Design review: a nanobody against a FeoA family protein from Methanolacinia

Target, a FeoA family protein from Methanolacinia (possibly one domain of a longer chain): MFLTELSQSERGRITMIPGWGRARQDLALRGLSEGCTVKMISAGCGPVVVEVKGITLAIGRRMAGRIRVLRIDS
Starting binder, a nanobody of 125 residues: QVQLVESGGGLVQAGGSLRLACIASGRSISDYNAAWFRQAPGKEREFVAAIEWDGSSTYYGESVKGRFTISRDNAKNTVYLQMNRLKPEDTAVYFCAAVDPDDGILNLPGFYPFWGQGTQVTVSS

The predicted pose of the binder on its target:
């Protein structure tokens, strides 16, 4: 599923981030890479807001719609 | 390649309002996510607000939420920041920034390759 499809408070494991050079490296430094767990803080009409290792990231919806996840909370 | 120029800064009394404009050239601002950041003397740049390329969503820093509104007018190639109920703590140089939507982390300055020169906003008590 895509990151944009997580509901508030759900957690997901990142399975794919589209390959872009500097942006992908900068994401990895902030703890956002394949295999990482993210927590959905805010979904809906705004940007996708997640928490990763205590850091809040606001991810634009175009970028978030290309990140794949597996939901890990049920 | 996109060039950004801010305007509309100045001196205003506490409780007053200002509207900043960020005018893009070289490229259409509609190709980018845009944001405002601010930097007070002796402090790191602080995220203020962001708006996505298609105007579909906005995101605000905690300290300005409910008082500031970011908007875009693609026909004028311009992004605005409406600042209401200004406080002395809002005194800073305000910077416009832009990033390709495919690289769009909205709230962190390190993800923005394109910046304006900044405009001073001073809020007096």
């Amino acid at each position: 599923m895509f990151l944009t499809e997580l509901s508030q408070s759900e957690r997901g494991r990142i399975t794919m981030i589209p390959g872009w050079g500097r942006a992908r490296q900068d994401l990895a430094l902030r703890g956002l890479s394949e295999g990482c767990t993210v927590k959905m803080i805010s979904a809906g009409c705004g940007p996708v807001v997640v928490e990763v290792k205590g850091i809040t990231l606001a991810i634009g919806r175009r970028m978030a719609g290309r990140i794949r996840v597996l939901r890990i909370d049920s | 390649q996109v060039q950004l120029v801010e305007s509309g800064g100045g001196l205003v009394q506490a409780g007053g309002s200002l509207r900043l404009a960020c005018i893009a050239s070289g490229r259409s601002i509609s190709d980018y996510n845009a944001a405002w950041f601010r930097q007070a003397p002796g402090k790191e740049r602080e995220f203020v607000a962001a708006i996505e390329w298609d105007g579909s969503s906005t995101y605000y820093g905690e300290s300005v939420k409910g008082r500031f509104t970011i908007s875009r007018d693609n026909a004028k190639n311009t992004v605005y920041l409406q600042m209401n109920r200004l406080k002395p703590e809002d005194t800073a140089v305000y910077f416009c920034a832009a990033v390709d939507p495919d690289d769009g982390i909205l709230n962190l300055p390190g993800f923005y390759p394109f910046w304006g020169q900044g405009t001073q906003v001073t809020v007096s008590s």

Both chains are numbered sequentially from the first residue shown, so the nanobody positions do not follow an antibody numbering scheme. Everything below, structures and outcomes alike, is computed and not measured: a model predicts each complex, and a score of its interface stands in for binding.

The site on the target has two characters. One part is a largely nonpolar surface, made by strand residues V49, L57, A58 and I59, with P47 and G60 in the loops beside them and L27 and M63 on the helices. Around it lies a strongly basic rim of R22, R24, R30, R61, R62 and R66, with D26 as the one acidic residue. The nanobody covers this with CDR2 and a long CDR3. In the starting model, the binder's I105 sits against L27, I59 and M63, L106 lies on P47, A58 and G60, and L108 reaches L57 and R30. The binder's D102 forms salt bridges with R62 and R66. In CDR2, E52 hydrogen-bonds to the backbone of R61, W53 covers R62, and Y59 rests on P47, V49 and A58. Each mutant below is compared with the running best, which at first is the starting design.

The first mutation is N107R, in CDR3. N107 lies on A58, and its side chain hydrogen-bonds to the backbone of T56 and A58, tying the loop to the edge of a target strand. The mutant is far inferior by the score, and the starting design stays the running best. The model finds no reliable placement for R107. Arginine can also hydrogen-bond, but it is much longer and carries a positive charge, which probably suits this small polar contact poorly.

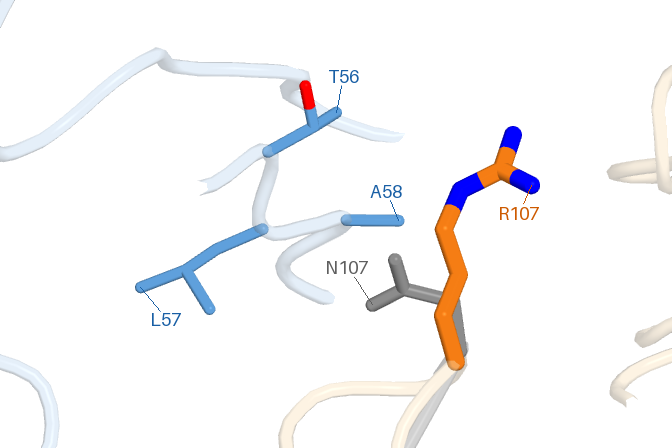
N107R laid onto the earlier design's pose, with the old side chain in gray, the new one in orange and the target's T56, L57 and A58 in blue. Only one of the repeated predictions is pictured each time, with dashes for its possible hydrogen bonds; the discussion ignores those that don't recur across predictions.

Next comes L106W, one position earlier in the loop. L106 fills the space over P47, A58 and G60, while its backbone pairs with that of A58. By the score this mutant is far inferior too, so the running best is unchanged. W106 has no dependable position in the model. Tryptophan is nonpolar enough for the surface but considerably larger than leucine, so lack of room is the likely problem.

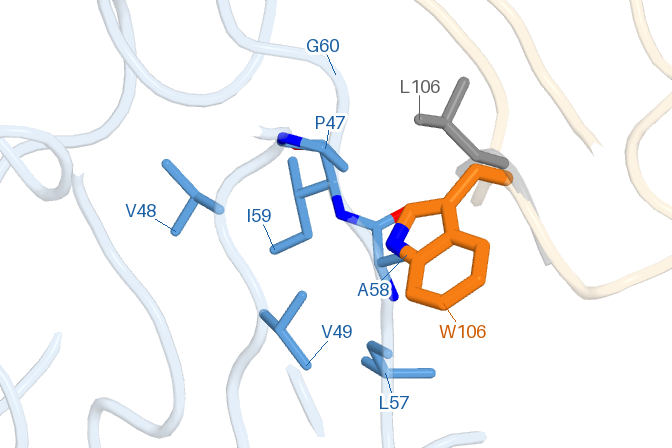
L106W laid onto the earlier design's pose, with the target's P47, V48, V49, L57, A58, I59 and G60.

N107L returns to the asparagine that holds the backbone of T56 and A58. Again the score puts the mutant far below the running best, which stands. The model cannot settle where L107 goes. Leucine is close to asparagine in size but has no polar group to replace the two side-chain hydrogen bonds, and their loss is a reasonable explanation.

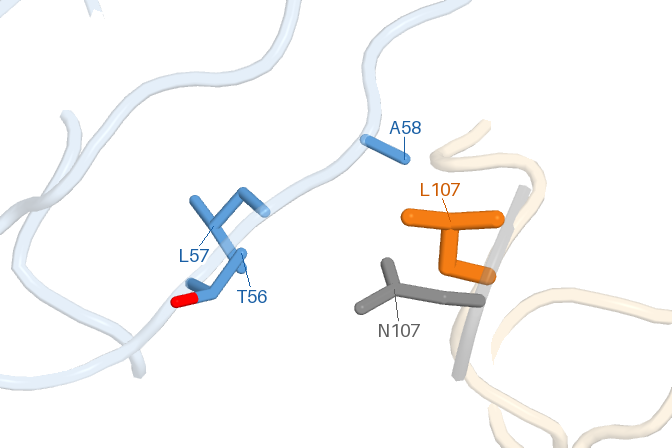
N107L laid onto the earlier design's pose, with the target's T56, L57 and A58.

L106E puts an acid where leucine covers P47, A58 and G60. This mutant is far inferior by the score, and the starting design is kept. No trustworthy pose emerges for E106. A charged side chain is likely to be costly against so nonpolar a patch, even with arginines elsewhere on the site.

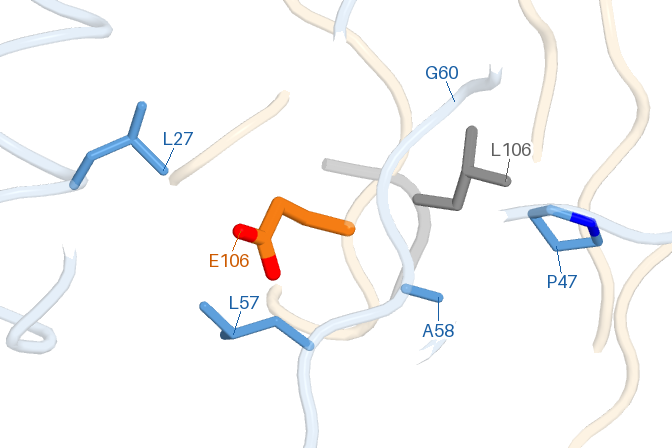
L106E laid onto the earlier design's pose, with the target's L27, P47, L57, A58 and G60.

The next mutant joins two mutations, G104L + L106W. G104 has no side chain and meets the target through a backbone-to-backbone hydrogen bond with G60; L106 has the contacts already described. The pair is far inferior by the score and is not carried forward. Neither new residue is placed with any certainty. L106W alone already fares this badly, so the result says little about G104L.

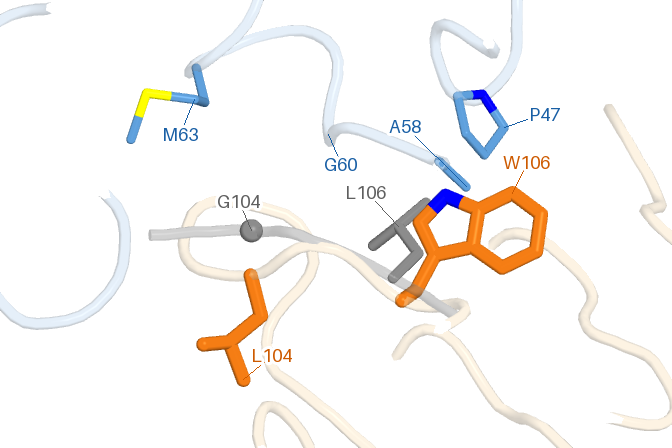
G104L + L106W, with the target's P47, A58, G60 and M63.

G104V + F111Y keeps the focus on G104 and adds F111, near the end of CDR3, whose ring lies against D26 and L27. The score rates this mutant far inferior, and the running best is still the starting design. Both V104 and Y111 lack a credible position. A side chain at 104 may crowd the close backbone approach to G60, but the two mutations are not separated here.

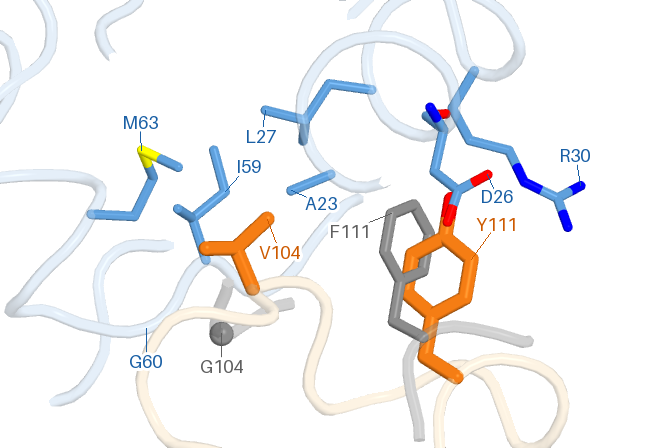
G104V + F111Y, with the target's A23, D26, L27, R30, I59, G60 and M63.

S56D moves to CDR2. S56 is at the margin of the interface, with only a glancing contact to C45. This mutant is superior by the score and becomes the running best. D56 itself makes no lasting contact with the target, though the neighboring E52 now also rests on P47. The contacts do not really account for the gain; an added negative charge near a site rich in arginine may help in a general way.

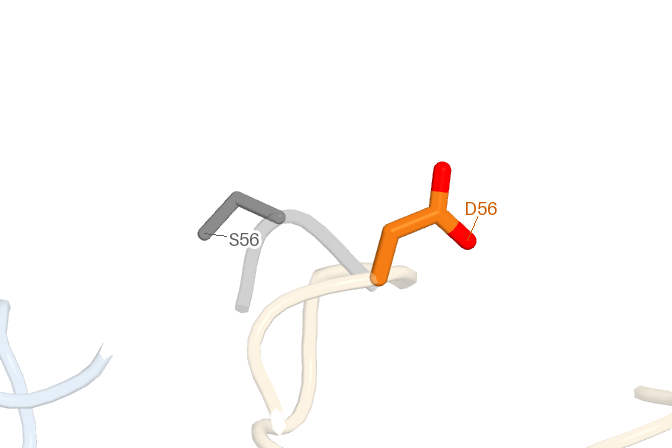
S56D, where no target residue is close enough to be drawn.

Y59I + P101H changes both loops at once. Y59 lies across P47, V49 and A58, and P101 sits on R62. The mutant is inferior by the score, so the design with D56 remains the running best. I59 keeps P47 and A58 but loses V49, while H101 still covers R62. The smaller, non-aromatic isoleucine covers less of the strand, which may contribute, but the pair cannot be split into its parts.

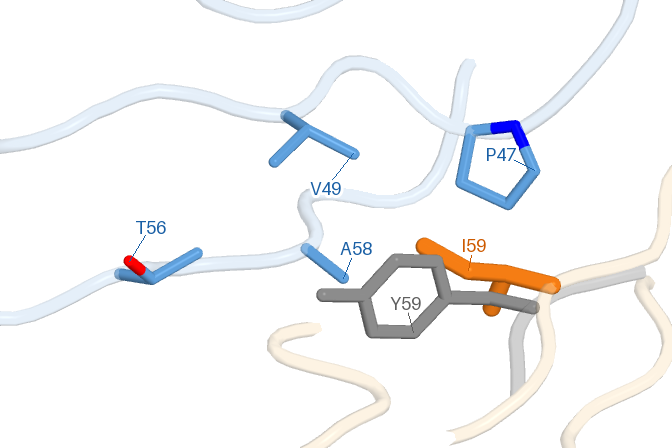
The Y59I part of the double mutant, with the target's P47, V49, T56 and A58.

W53Y swaps one aromatic residue for another in CDR2, where W53 lies on R62. By the score it is neither superior nor inferior to any meaningful degree, and the running best is retained. Y53 covers R62 as W53 does. An aromatic ring seems to be enough for this contact, whichever of the two supplies it.

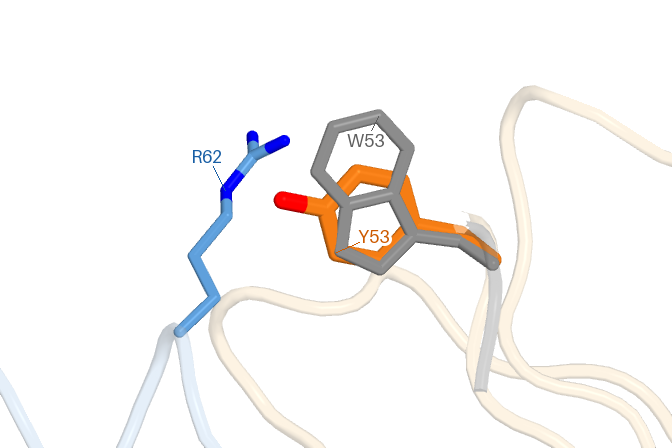
W53Y, with the target's R62.

I105L tests the nonpolar center of CDR3. I105 touches L27, L57, I59 and M63, joining helix and strand. The mutant is inferior by the score and is set aside. L105 keeps the first three contacts and loses M63, while the binder's E52 and D54 gain salt bridges with R61 that do not make up the difference. Leucine and isoleucine have the same size and polarity, so the shape of the side chain probably matters here.

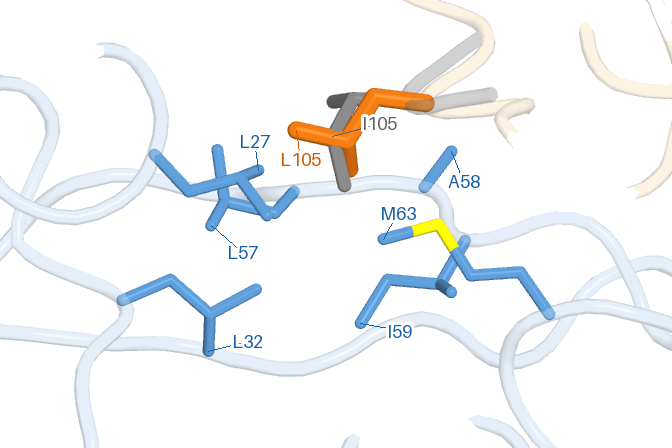
I105L, with the target's L27, L32, L57, A58, I59 and M63.

F111I comes back to the end of CDR3, where F111 now touches D26, L27 and R30. This mutant is superior by the score and becomes the running best, carrying I111 together with D56. I111 gives up L27 and R30, keeps D26 and gains A23. Nearby, the binder's D103 reaches G21, and its side chain hydrogen-bonds to the backbone of R22 and A23; I105 loses its contact with I59. A smaller residue at 111 may leave room for D103 to come closer.

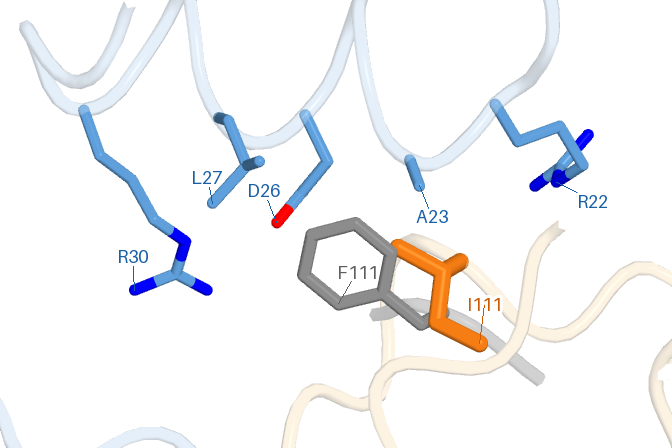
F111I, with the target's R22, A23, D26, L27 and R30.

W53Y + I111V combines the earlier CDR2 swap with a further trim at 111. W53 lies on R62, and I111 on A23 and D26. The score finds the pair superior, so Y53 and V111 join D56 in the running best. Y53 still covers R62 and now hydrogen-bonds to it as well, which tryptophan's ring does not do in these models. V111 keeps A23 and lets go of D26. The hydrogen bond is a plausible source of the gain, but I111V is never tried alone, so the credit stays shared.

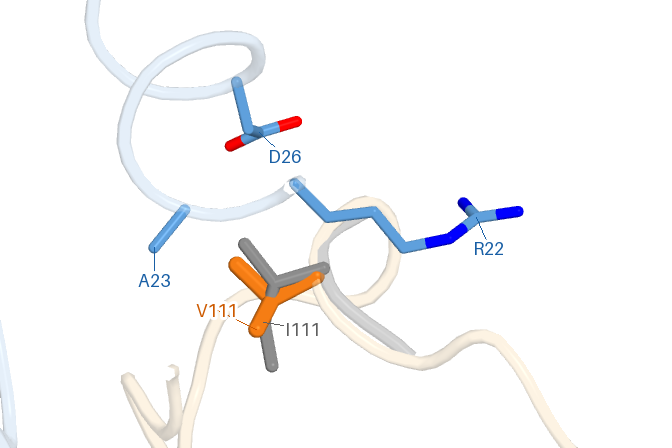
The I111V part of the double mutant, with the target's R22, A23 and D26.

D54V replaces an acidic CDR2 residue that has no steady contact with the target. The score shows no real difference, and the running best holds. V54 touches nothing consistently either, which fits a position that is mostly a bystander.

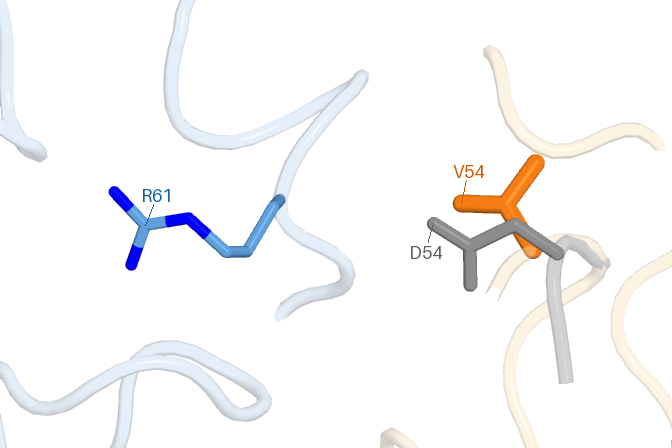
D54V, with the target's R61.

S57G removes a small side chain that only grazes C45, G46 and P47. This mutant is level with the running best by the score and does not displace it. G57 stays at the same fringe, near G46 and P47. So little contact is at stake that an even result is unsurprising.

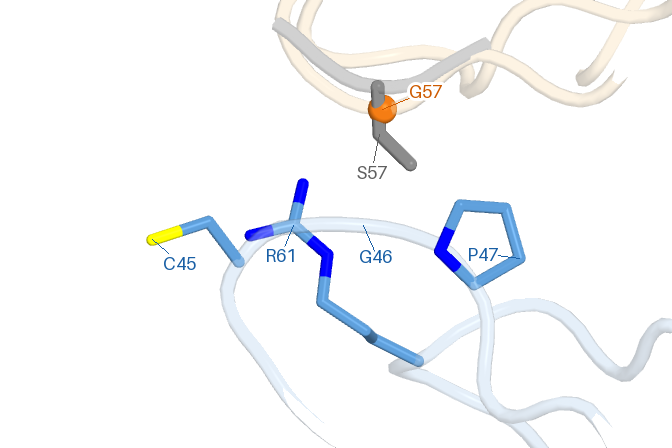
S57G, with the target's C45, G46, P47 and R61.

D54N takes the charge off D54 while nearly keeping its size. Once more the score separates the two designs by nothing that matters, and the running best stays. N54 has no steady contact, and the only shift is that V111 touches D26 again. As with valine, losing the charge at 54 appears to cost little.

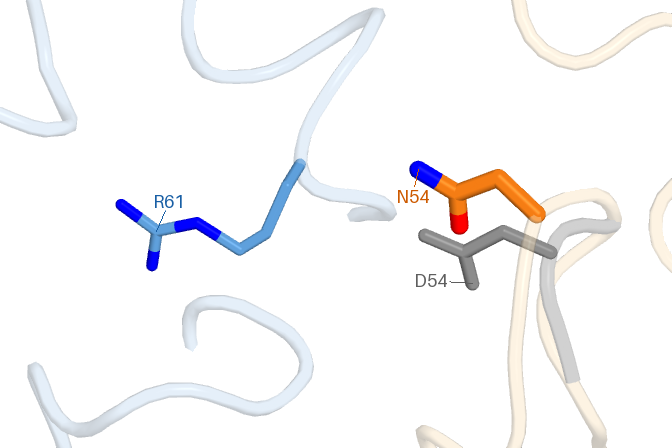
D54N, with the target's R61.

P101W + P113E alters both ends of the CDR3 contact. P101 sits on R62, and P113 on R22. The mutant is far inferior by the score, leaving the running best as it was. W101 still covers R62 and E113 still touches R22, while the backbone of V111 gains a hydrogen bond to R22. Yet Y53 loses R62, and D102 loses both its contact and its salt bridge there. The bulk of tryptophan may push these neighbors off R62, though the part played by P113E is unknown.

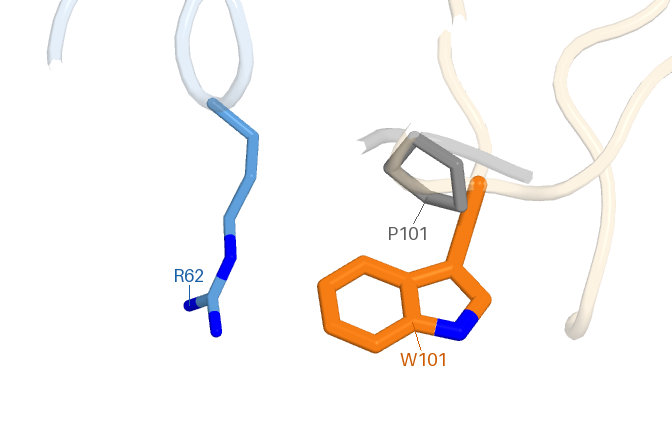
The P101W part of the double mutant, with the target's R62.

N33R lies in CDR1, where N33 has no steady contact with the target. The mutant is far inferior by the score and is dropped. The model gives R33 no firm position. A long, positively charged side chain facing a site already crowded with arginines is likely to be repelled.

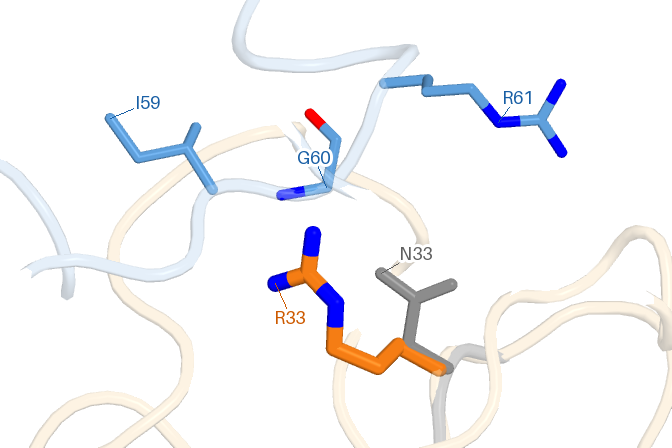
N33R laid onto the earlier design's pose, with the target's I59, G60 and R61.

The overall best is therefore the mutant that carries W53Y, S56D and F111V relative to the start. It is far superior to the starting design by the score, and the model is confident of its interface, though whether it binds in reality is unknown.

Final design: QVQLVESGGGLVQAGGSLRLACIASGRSISDYNAAWFRQAPGKEREFVAAIEYDGDSTYYGESVKGRFTISRDNAKNTVYLQMNRLKPEDTAVYFCAAVDPDDGILNLPGVYPFWGQGTQVTVSS

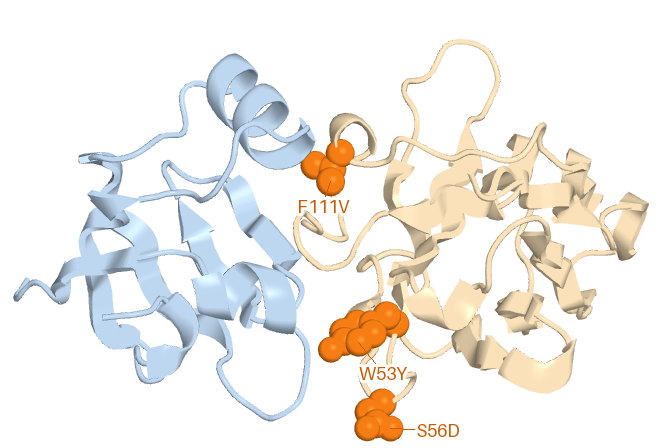
The whole final complex, with the target in pale blue, the binder in pale orange and the side chains that differ from the start as orange spheres.

For this target, the predictions favor a binder whose CDR3 does most of the work. Position 107 wants asparagine, a compact polar residue that can hold the backbone of T56 and A58; a long charged side chain and a nonpolar one both fail there. Position 106 wants leucine against P47, A58 and G60, not something bulkier or charged. Position 105 prefers isoleucine to leucine. At 111, isoleucine improves on phenylalanine, and valine is at least compatible with a further gain. Glycine at 104 is the cautious choice, since both replacements were tried only alongside other changes.

Around the basic rim, the predicted interface relies on acids and an aromatic ring: D102 for R62 and R66, E52 for the backbone of R61, and tyrosine or tryptophan at 53 for R62. Aspartate at 56 is favored even without a direct contact. Y59 and P101 are best left alone until their changes are tested singly. Positions 54 and 57 tolerate the changes tried and offer little leverage. The clearest things to avoid are added positive charge at 33 or 107, and bulk or charge at 106.